The target is an XRE family transcriptional regulator from the Brucella/Ochrobactrum group.

Target sequence: MEILELLAINLRRIRVARGISQDDLALISGVERAYTGRLERGAMNPTVKTLAKLATALECSVADFFAEPDEEALLRNNLRPGRRGQTDIKE

Starting nanobody, numbered sequentially along the chain: QVQLQESGGGLVQPGGSLRLSCAASGSLSSFDFMGWYRQDPGKGRELVALIGSKGTTGYAGSVKGRFTISRDNAKNTVYLEMSSLKPEDTAVYYCNAREIIGLFGYAEFWGQGTQVTVSS

A model of the two together, with the target as the first chain:
């Protein structure tokens, strides 16, 4: 799995599991909502400092963003192979 | 079964202060995030303040610097200290709690609400 896709799956999973909207995450983390939205679509390569802000806001570790997802997490996030070929992919 | 009970609302003059309390019937340690939302008539609920179990806080821009959220796990209570109150802060304030339940999301609990009215 590509590294930015792995980050996108885990960021969305961790955020959603906490009931935190993208708007709320922006308020807590200080990272722009549009930026976090692109991260969750696999469209941004963030700095380590940006990841640290998000991890603090979500009360998790940066390492959690790179955990290998289980099969249920993949299905729930709807980030399966079809997304890799979707129109939202940007270079 | 978790229940949340708000208290501390009331009528206050502009510039005044209030402290809202939200007592939980269960342990606060089971909640990953708690917060306060408010609602004007005819509008949706908006986030006022959020606090995580590790102490991370976030505030709506309109209340930042005037409101402080805190939690006391020993008393199973979350507080919202409101100062420099404005007429625009008039709303029903709701306590919210969320418990992570793994890959299936979260359990969410709401209080009944407490009215805050700021008028001269």
């Amino acid at each position: 799995m590509e590294i930015l896709e792995l980050l996108a799956i885990n960021l969305r999973r961790i955020r959603v599991a906490r009931g935190i909207s993208q708007d709320d995450l922006a308020l807590i983390s200080g990272v722009e909502r549009a930026y976090t939205g692109r991260l969750e679509r696999g469209a941004m390569n963030p700095t380590v400092k940006t990841l640290a802000k998000l991890a603090t806001a979500l009360e998790c570790s940066v390492a959690d963003f790179f955990a290998e997802p289980d099969e249920e997490a993949l299905l729930r996030n709807n980030l399966r192979p079809g997304r890799r070929g979707q129109t939202d992919i940007k270079e | 079964q978790v229940q949340l009970q708000e208290s501390g609302g009331g009528l206050v003059q502009p510039g005044g202060s209030l402290r809202l309390s939200c007592a939980a019937s269960g342990s606060l340690s089971s909640f990953d995030f708690m917060g306060w939302y408010r609602q004007d008539p005819g509008k949706g609920r908006e986030l006022v303040a959020l606090i995580g179990s590790k102490g991370t806080t976030g505030y709506a821009g309109s209340v930042k610097g005037r409101f402080t959220i805190s939690r006391d796990n020993a008393k199973n209570t979350v507080y919202l200290e409101m100062s420099s109150l404005k007429p625009e802060d008039t709303a029903v304030y709701y306590c919210n709690a969320r418990e992570i339940i793994g890959l299936f999301g979260y359990a969410e609990f709401w209080g009944q609400g407490t009215q805050v009215t700021v008028s001269s």

All structures here are modeled, so every effect on binding is a prediction rather than a measurement.

The first design, F33L/T56D/G58Y/G102S, is predicted to diminish binding. It has no reliable pose, so only the old contacts offer clues. The nanobody's F33, in CDR1, rests against target R18, I20, L58 and E59, while its T56, in CDR2, hydrogen bonds to target E59. Leucine gives up the ring and aspartate puts an acid near an acid, but neither can be singled out among four swaps. The starting nanobody remains the parent sequence.

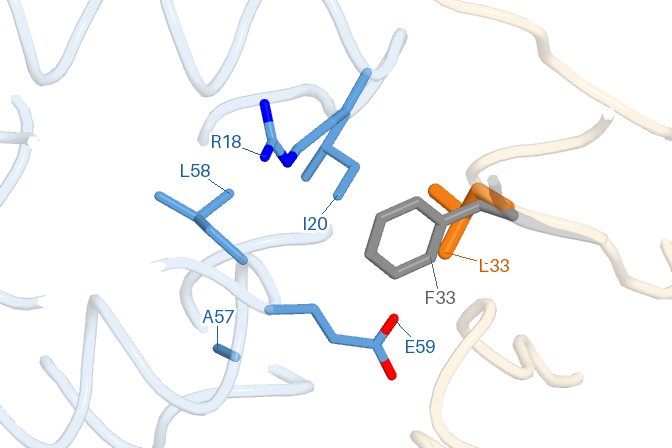
F33L beside target R18, I20, L58 and E59, with the old side chain gray, the new one orange and target residues blue. Here and below, any dashes link polar atoms that lie close in one sampled model; some don't hold up in repeat predictions, and the text doesn't count them.

With F33->I alone, predicted affinity falls sharply, and the swap is dropped. Again the model cannot place the binder with confidence. Isoleucine is hydrophobic too, but it is shorter and branches next to the backbone. The patch from target R18 across to E59 probably needs the reach and flat face of an aromatic ring.

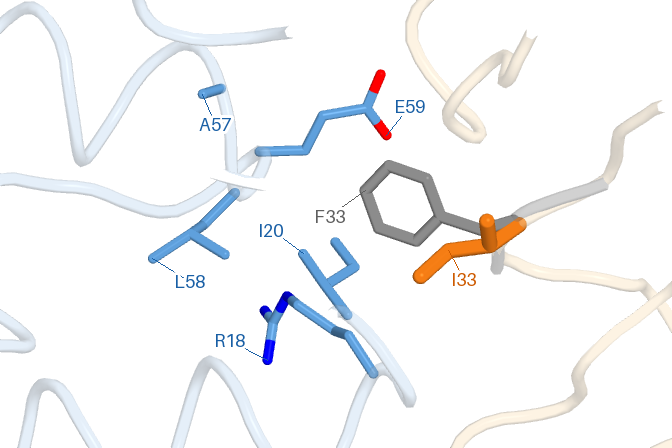
F33I among target R18, I20, A57, L58 and E59.

G55L/G58N/R98L/I100R comes out as a large predicted loss, with no dependable pose, and is discarded. In the parent sequence, the backbone of CDR2's G55 hydrogen bonds to target E59, and G58 grazes target I28. In CDR3, R98 bonds to the backbone of target G19 and I100 lies against target A17 and R18. Leucine's side chain cannot make that bond, and arginine at 100 would face another positive charge. Either could contribute.

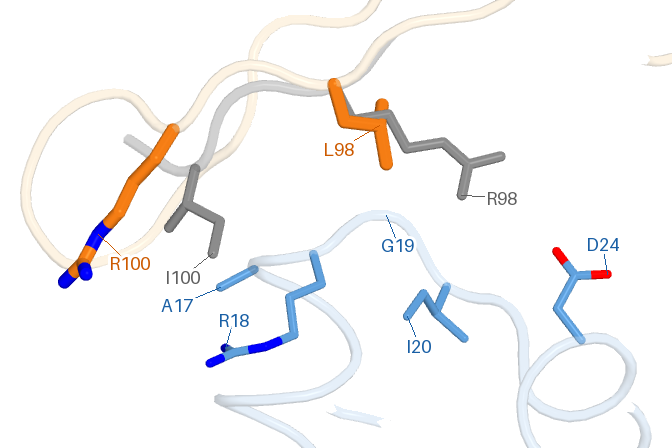
R98L and I100R near target A17, R18, G19 and I20.

G105->V, in CDR3, is computed to be favorable and enters the parent sequence. The glycine only skims target A17, and the valine only skims target N77. The new packing comes from its neighbors: L103 now meets target I14 and D64, and F104 also reaches I14. Valine allows fewer backbone shapes than glycine, so it may help by repositioning the loop.

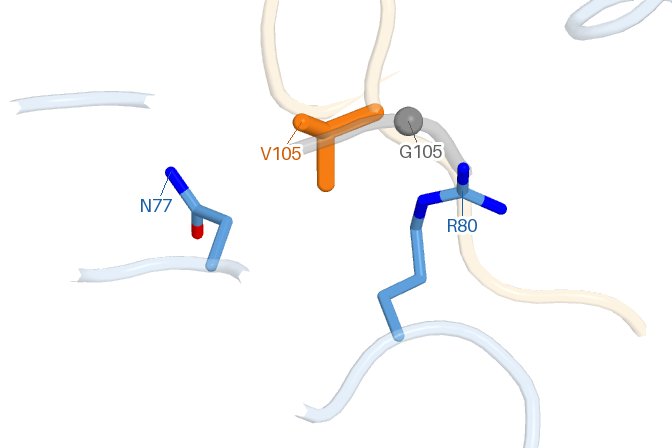
G105V with target N77 and R80.

Swapping G52->N in CDR2 makes the nanobody less likely to bind, by the model, so glycine stays. G52 has just a glancing contact with target E59, and the asparagine version yields no trustworthy pose. The contacts leave the cause open, though the added side chain may not be accommodated in these surroundings.

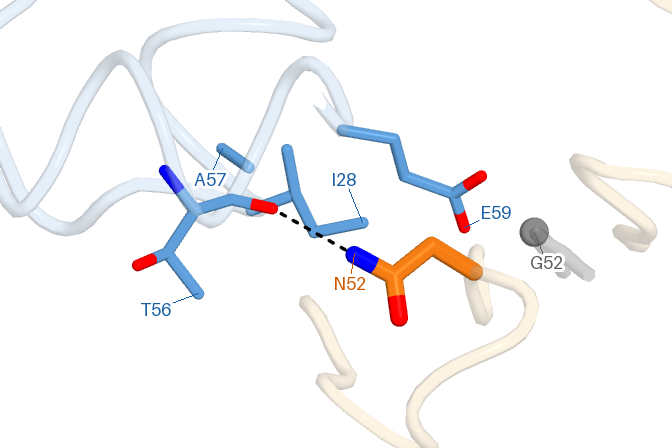
G52N near target I28, T56, A57 and E59.

Predicted affinity rises with R98K/F104Y, and both CDR3 swaps carry forward. Lysine stays against target G19 but loses the arginine's contact with target R18 and its bond, in this parent, to the backbone of target V16. F104 sits on target N10, R13 and I14, whereas Y104 lies along R13, V16, A73 and R76. The binder's L103 also moves from target I14 and D64 to R13. Tyrosine plausibly suits a surface that mixes arginines with small hydrophobic residues, but the two swaps share the credit.

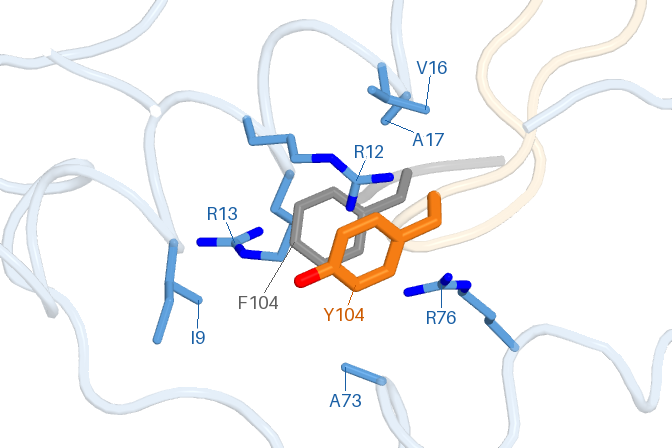
F104Y with target R13, V16, A73 and R76.

F33G/Y59F is predicted to diminish binding greatly and is not kept. No convincing pose emerges. The binder's Y59 merely brushes target L27 and loses only a hydroxyl, while glycine at 33 removes the whole side chain that covers target R18, I20, L58 and E59. Given the isoleucine result, the missing ring is the likelier cause.

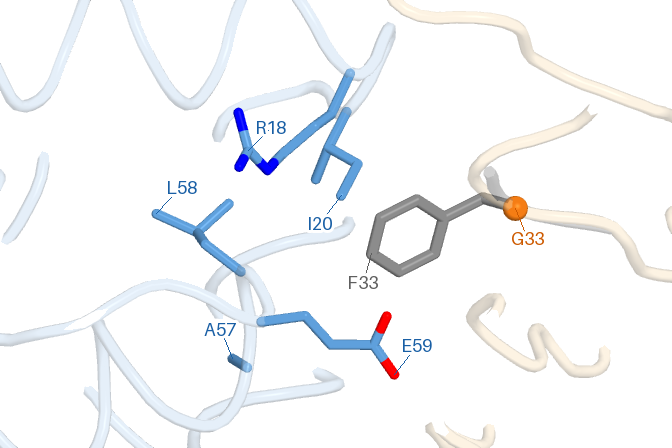
F33G beside target R18, I20, L58 and E59.

F33Y/G52N/L103E/V105S gives a predicted gain and becomes the parent sequence. The pose shifts. Y33 keeps the ring against target R18, I20 and E59, reaches I28, and hydrogen bonds to the backbone of target A57 and L58. N52 now nestles against target I28 and E59 and bonds to the backbone of target T56 and A57. These target residues end a helix, where exposed carbonyls typically welcome hydrogen bond donors.

In CDR3, E103 turns leucine's nonpolar contact with target R13 into a salt bridge, although it sits near the like charge of target D70. S105, like the valine, makes only faint contact. The binder's S53 gains a hydrogen bond to target E59, while K54 loses its bonds there and D32 ends up close to that acid. No single swap can claim the result, but G52->N was computed to be unfavorable alone, so its value probably depends on the accompanying changes.

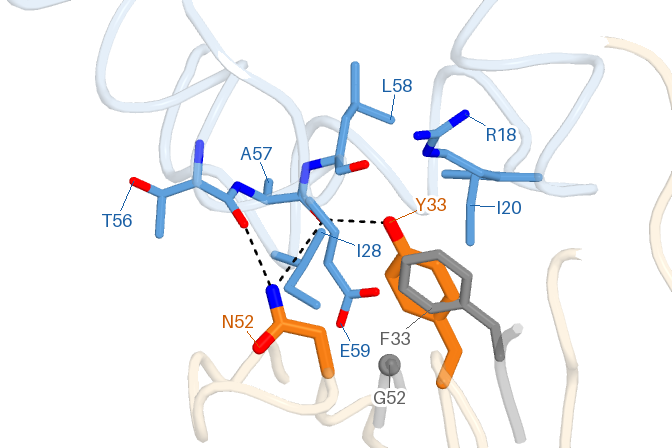
F33Y and G52N with target R18, I20, I28, T56, A57, L58 and E59.

The model rates S30R/E99R as unfavorable for binding, and the parent sequence stands. Neither position 30 in CDR1 nor 99 in CDR3 touches the target consistently, before or after. Contacts do not explain this one, though the nanobody does become considerably more positive.

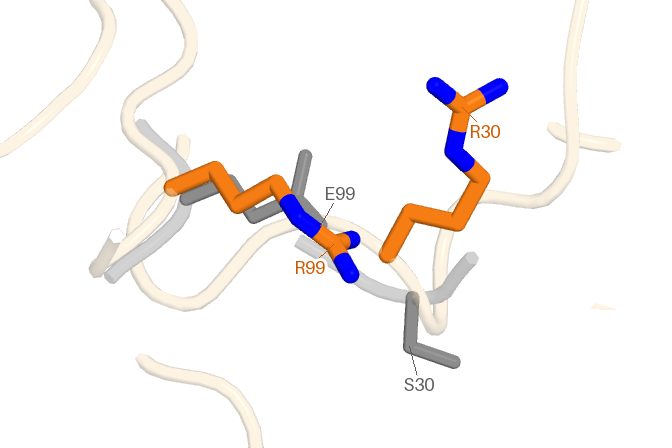
S30R and E99R, with no target residue close enough to draw.

For T56A/E99R, predicted affinity falls, so neither swap is adopted. In the current pose the binder's T56 simply leans on target I28, and alanine does the same. R99 again finds no steady partner, and framework L47 loses touch with target L27. E99->R is common to this design and the previous one, which makes it a suspect.

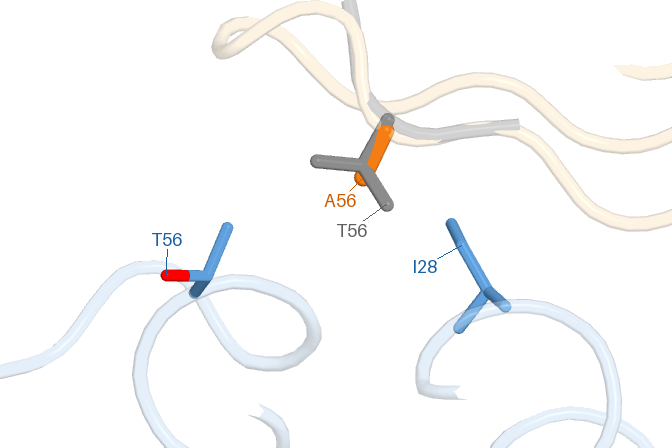
T56A next to target I28 and T56.

Y59I/Y106V makes the nanobody much less likely to bind, by the model, and is set aside. Position 59 grazes target L27 with either side chain. In CDR3, Y106 covers target R18 and G19, but valine reaches only G19, and the binder's Y104 loses a hydrogen bond to target D70. A broad ring can lie over a glycine and the neighboring arginine's stem, so shrinking 106 is a plausible cause, though it is not isolated.

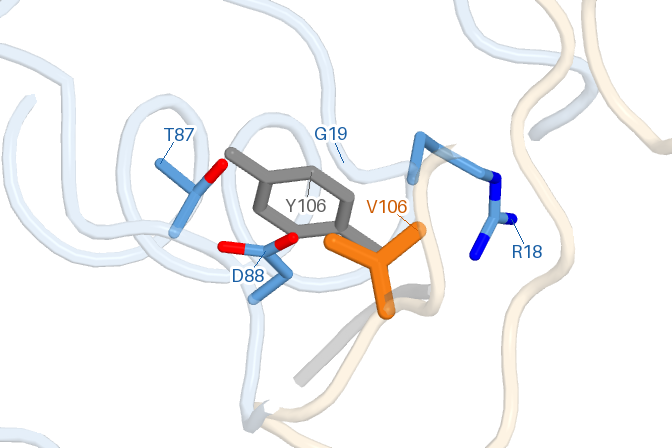
Y106V near target R18, G19, T87 and D88.

T56A/G102S is predicted to boost binding, and both swaps join the parent sequence. Alanine preserves the threonine's contact with target I28, and CDR3 position 102 has no lasting contact as glycine or serine. The differences lie elsewhere: K98 gains a hydrogen bond to the backbone of target G19, D32 settles against target E59, and L47 leaves target L27. Serine may steady the loop, but that is an inference from a double swap.

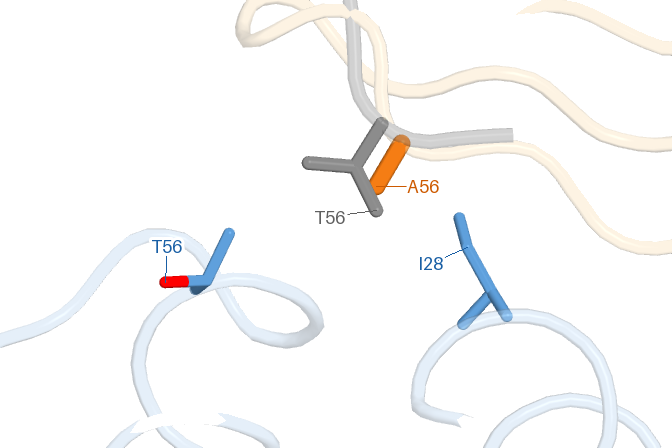
T56A with target I28 and T56.

A large predicted loss follows from D32E/Y59R, which is rejected. In CDR1, glutamate still touches target E59 and no longer shows the aspartate's close approach of like charges. The binder's R59 skims target L27 much as tyrosine does, and K98 loses its bond to target G19. These small changes hardly account for the size of the effect. Both designs that remove the ring at 59 fare far worse, hinting at a structural role, but each has a second swap.

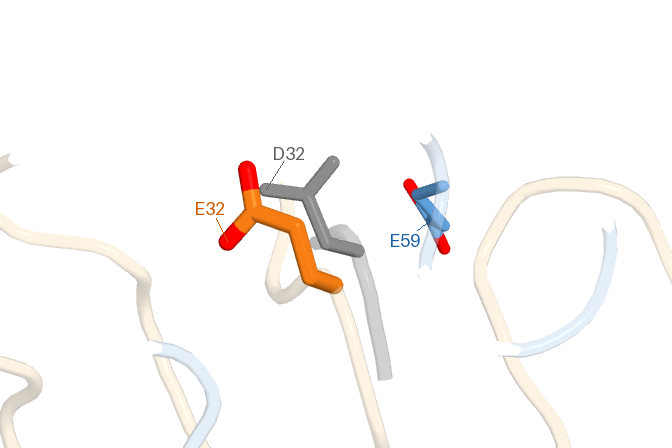
D32E beside target E59.

S30R/E99R, applied to the updated parent sequence, is again computed to be unfavorable and is left out. Neither arginine makes steady contact with the target, just as with the residues they replace. The K98 bond to target G19 disappears, which suggests an indirect effect on the neighboring part of CDR3.

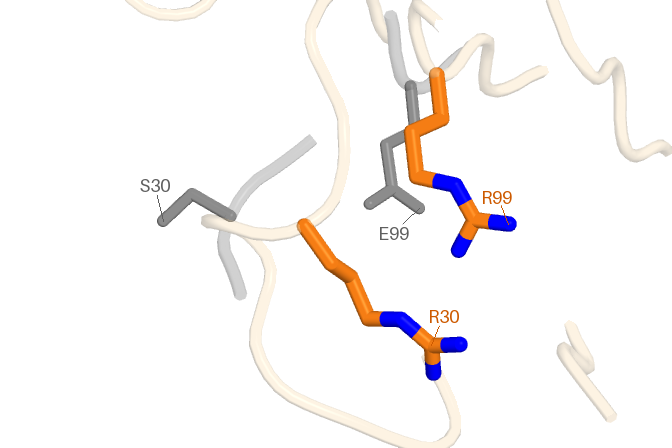
S30R and E99R, with no target residue in drawing range.

T57->V leaves predicted affinity essentially unchanged, and the parent sequence keeps threonine. Both side chains only brush target L27 and I28 from CDR2. They have nearly the same shape, and trading a hydroxyl for a methyl seems to matter little at such a light contact.

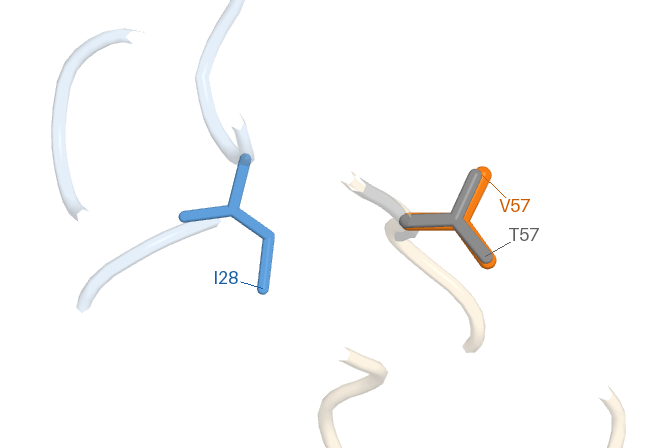
T57V near target I28.

On its own, E99->R is predicted to diminish binding, so glutamate is retained. Neither residue holds a contact with the target, leaving no direct explanation. The reversed charge might disturb CDR3 or disfavor approach to the target's nearby arginines. This swap could account for part or all of the predicted losses in the earlier pairs containing it.

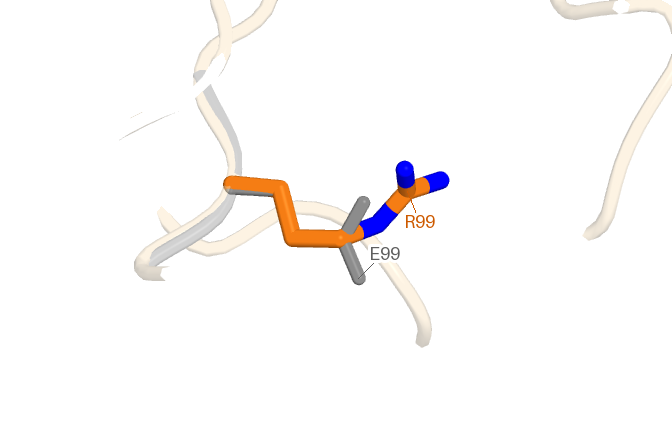
E99R, with no target residue near enough to show.

Predicted affinity drops with I100V/S102G, and the parent sequence is unchanged. The shorter valine still meets target R18, and the restored glycine lightly touches target A17. However, D32 loses its packing against target E59 and K98 its bond to target G19, the same contacts that arrived with T56A/G102S. That fits a supporting role for S102, although trimming I100 may also matter.

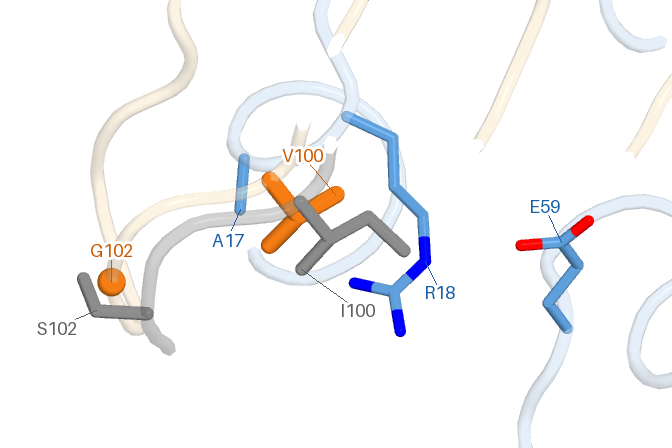
I100V and S102G with target A17, R18 and E59.

K54->V, in CDR2, is computed to be about neutral and is not carried forward. Lysine lies against target E59, while valine just grazes target T56 and E59. The lysine forms no salt bridge in this pose despite the adjacent acid, which may be why it is so replaceable.

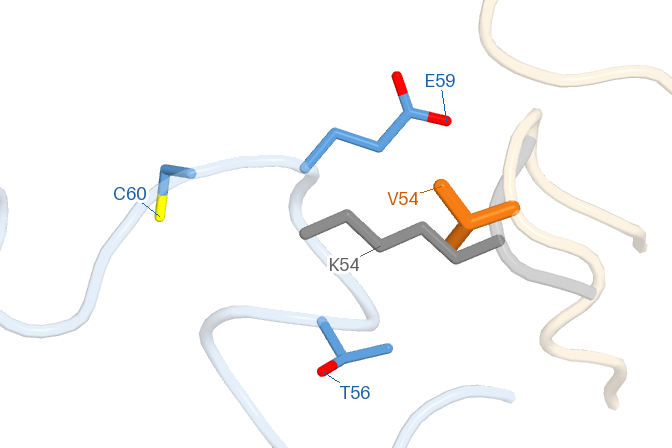
K54V beside target T56, E59 and C60.

The best design overall carries F33Y/G52N/T56A/R98K/G102S/L103E/F104Y/G105S. It is far more likely to bind than the starting nanobody, by the model, and its interface is predicted with moderate confidence.

Final sequence: QVQLQESGGGLVQPGGSLRLSCAASGSLSSFDYMGWYRQDPGKGRELVALINSKGATGYAGSVKGRFTISRDNAKNTVYLEMSSLKPEDTAVYYCNAKEIISEYSYAEFWGQGTQVTVSS

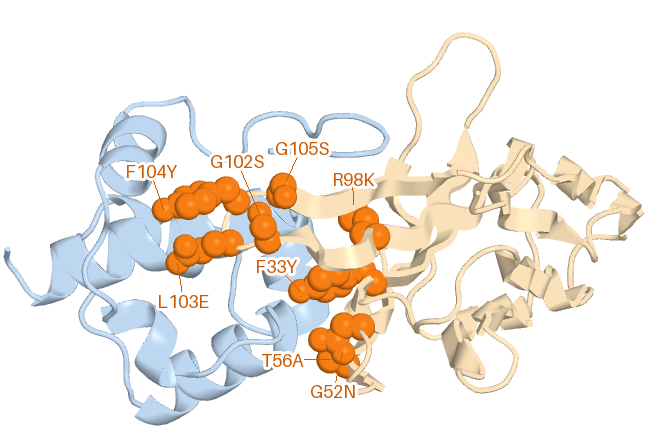
The whole final complex, with the target pale blue, the binder pale orange and side chains that differ from the start as orange spheres.

For this target, the predictions favor an aromatic ring at binder position 33 over target R18, I20 and I28. Tyrosine there, together with N52, also supplies hydrogen bonds to the target backbone at T56 and A57. Nearby, the binder's S53 bonds to target E59, while L50 and a small residue at 56 cover target I28.

In CDR3, the favored arrangement has K98 donating a bond to the backbone of target G19, hydrophobic I100 against target R18, and acidic E103 paired with target R13. Y104 lies along target R13, E72 and R76 and bonds to D70, and Y106 spans target A17 to G19. Non-glycine residues at 102 and 105 may help shape this loop. Most of these choices were made in combination, so they are best treated as a set.

The predictions argue against a non-aromatic residue at binder position 33, arginine at 99, and N52 without its accompanying swaps. Less directly, they discourage removing the rings at 59 and 106. Positions 54 and 57 each tolerate valine, with no predicted gain.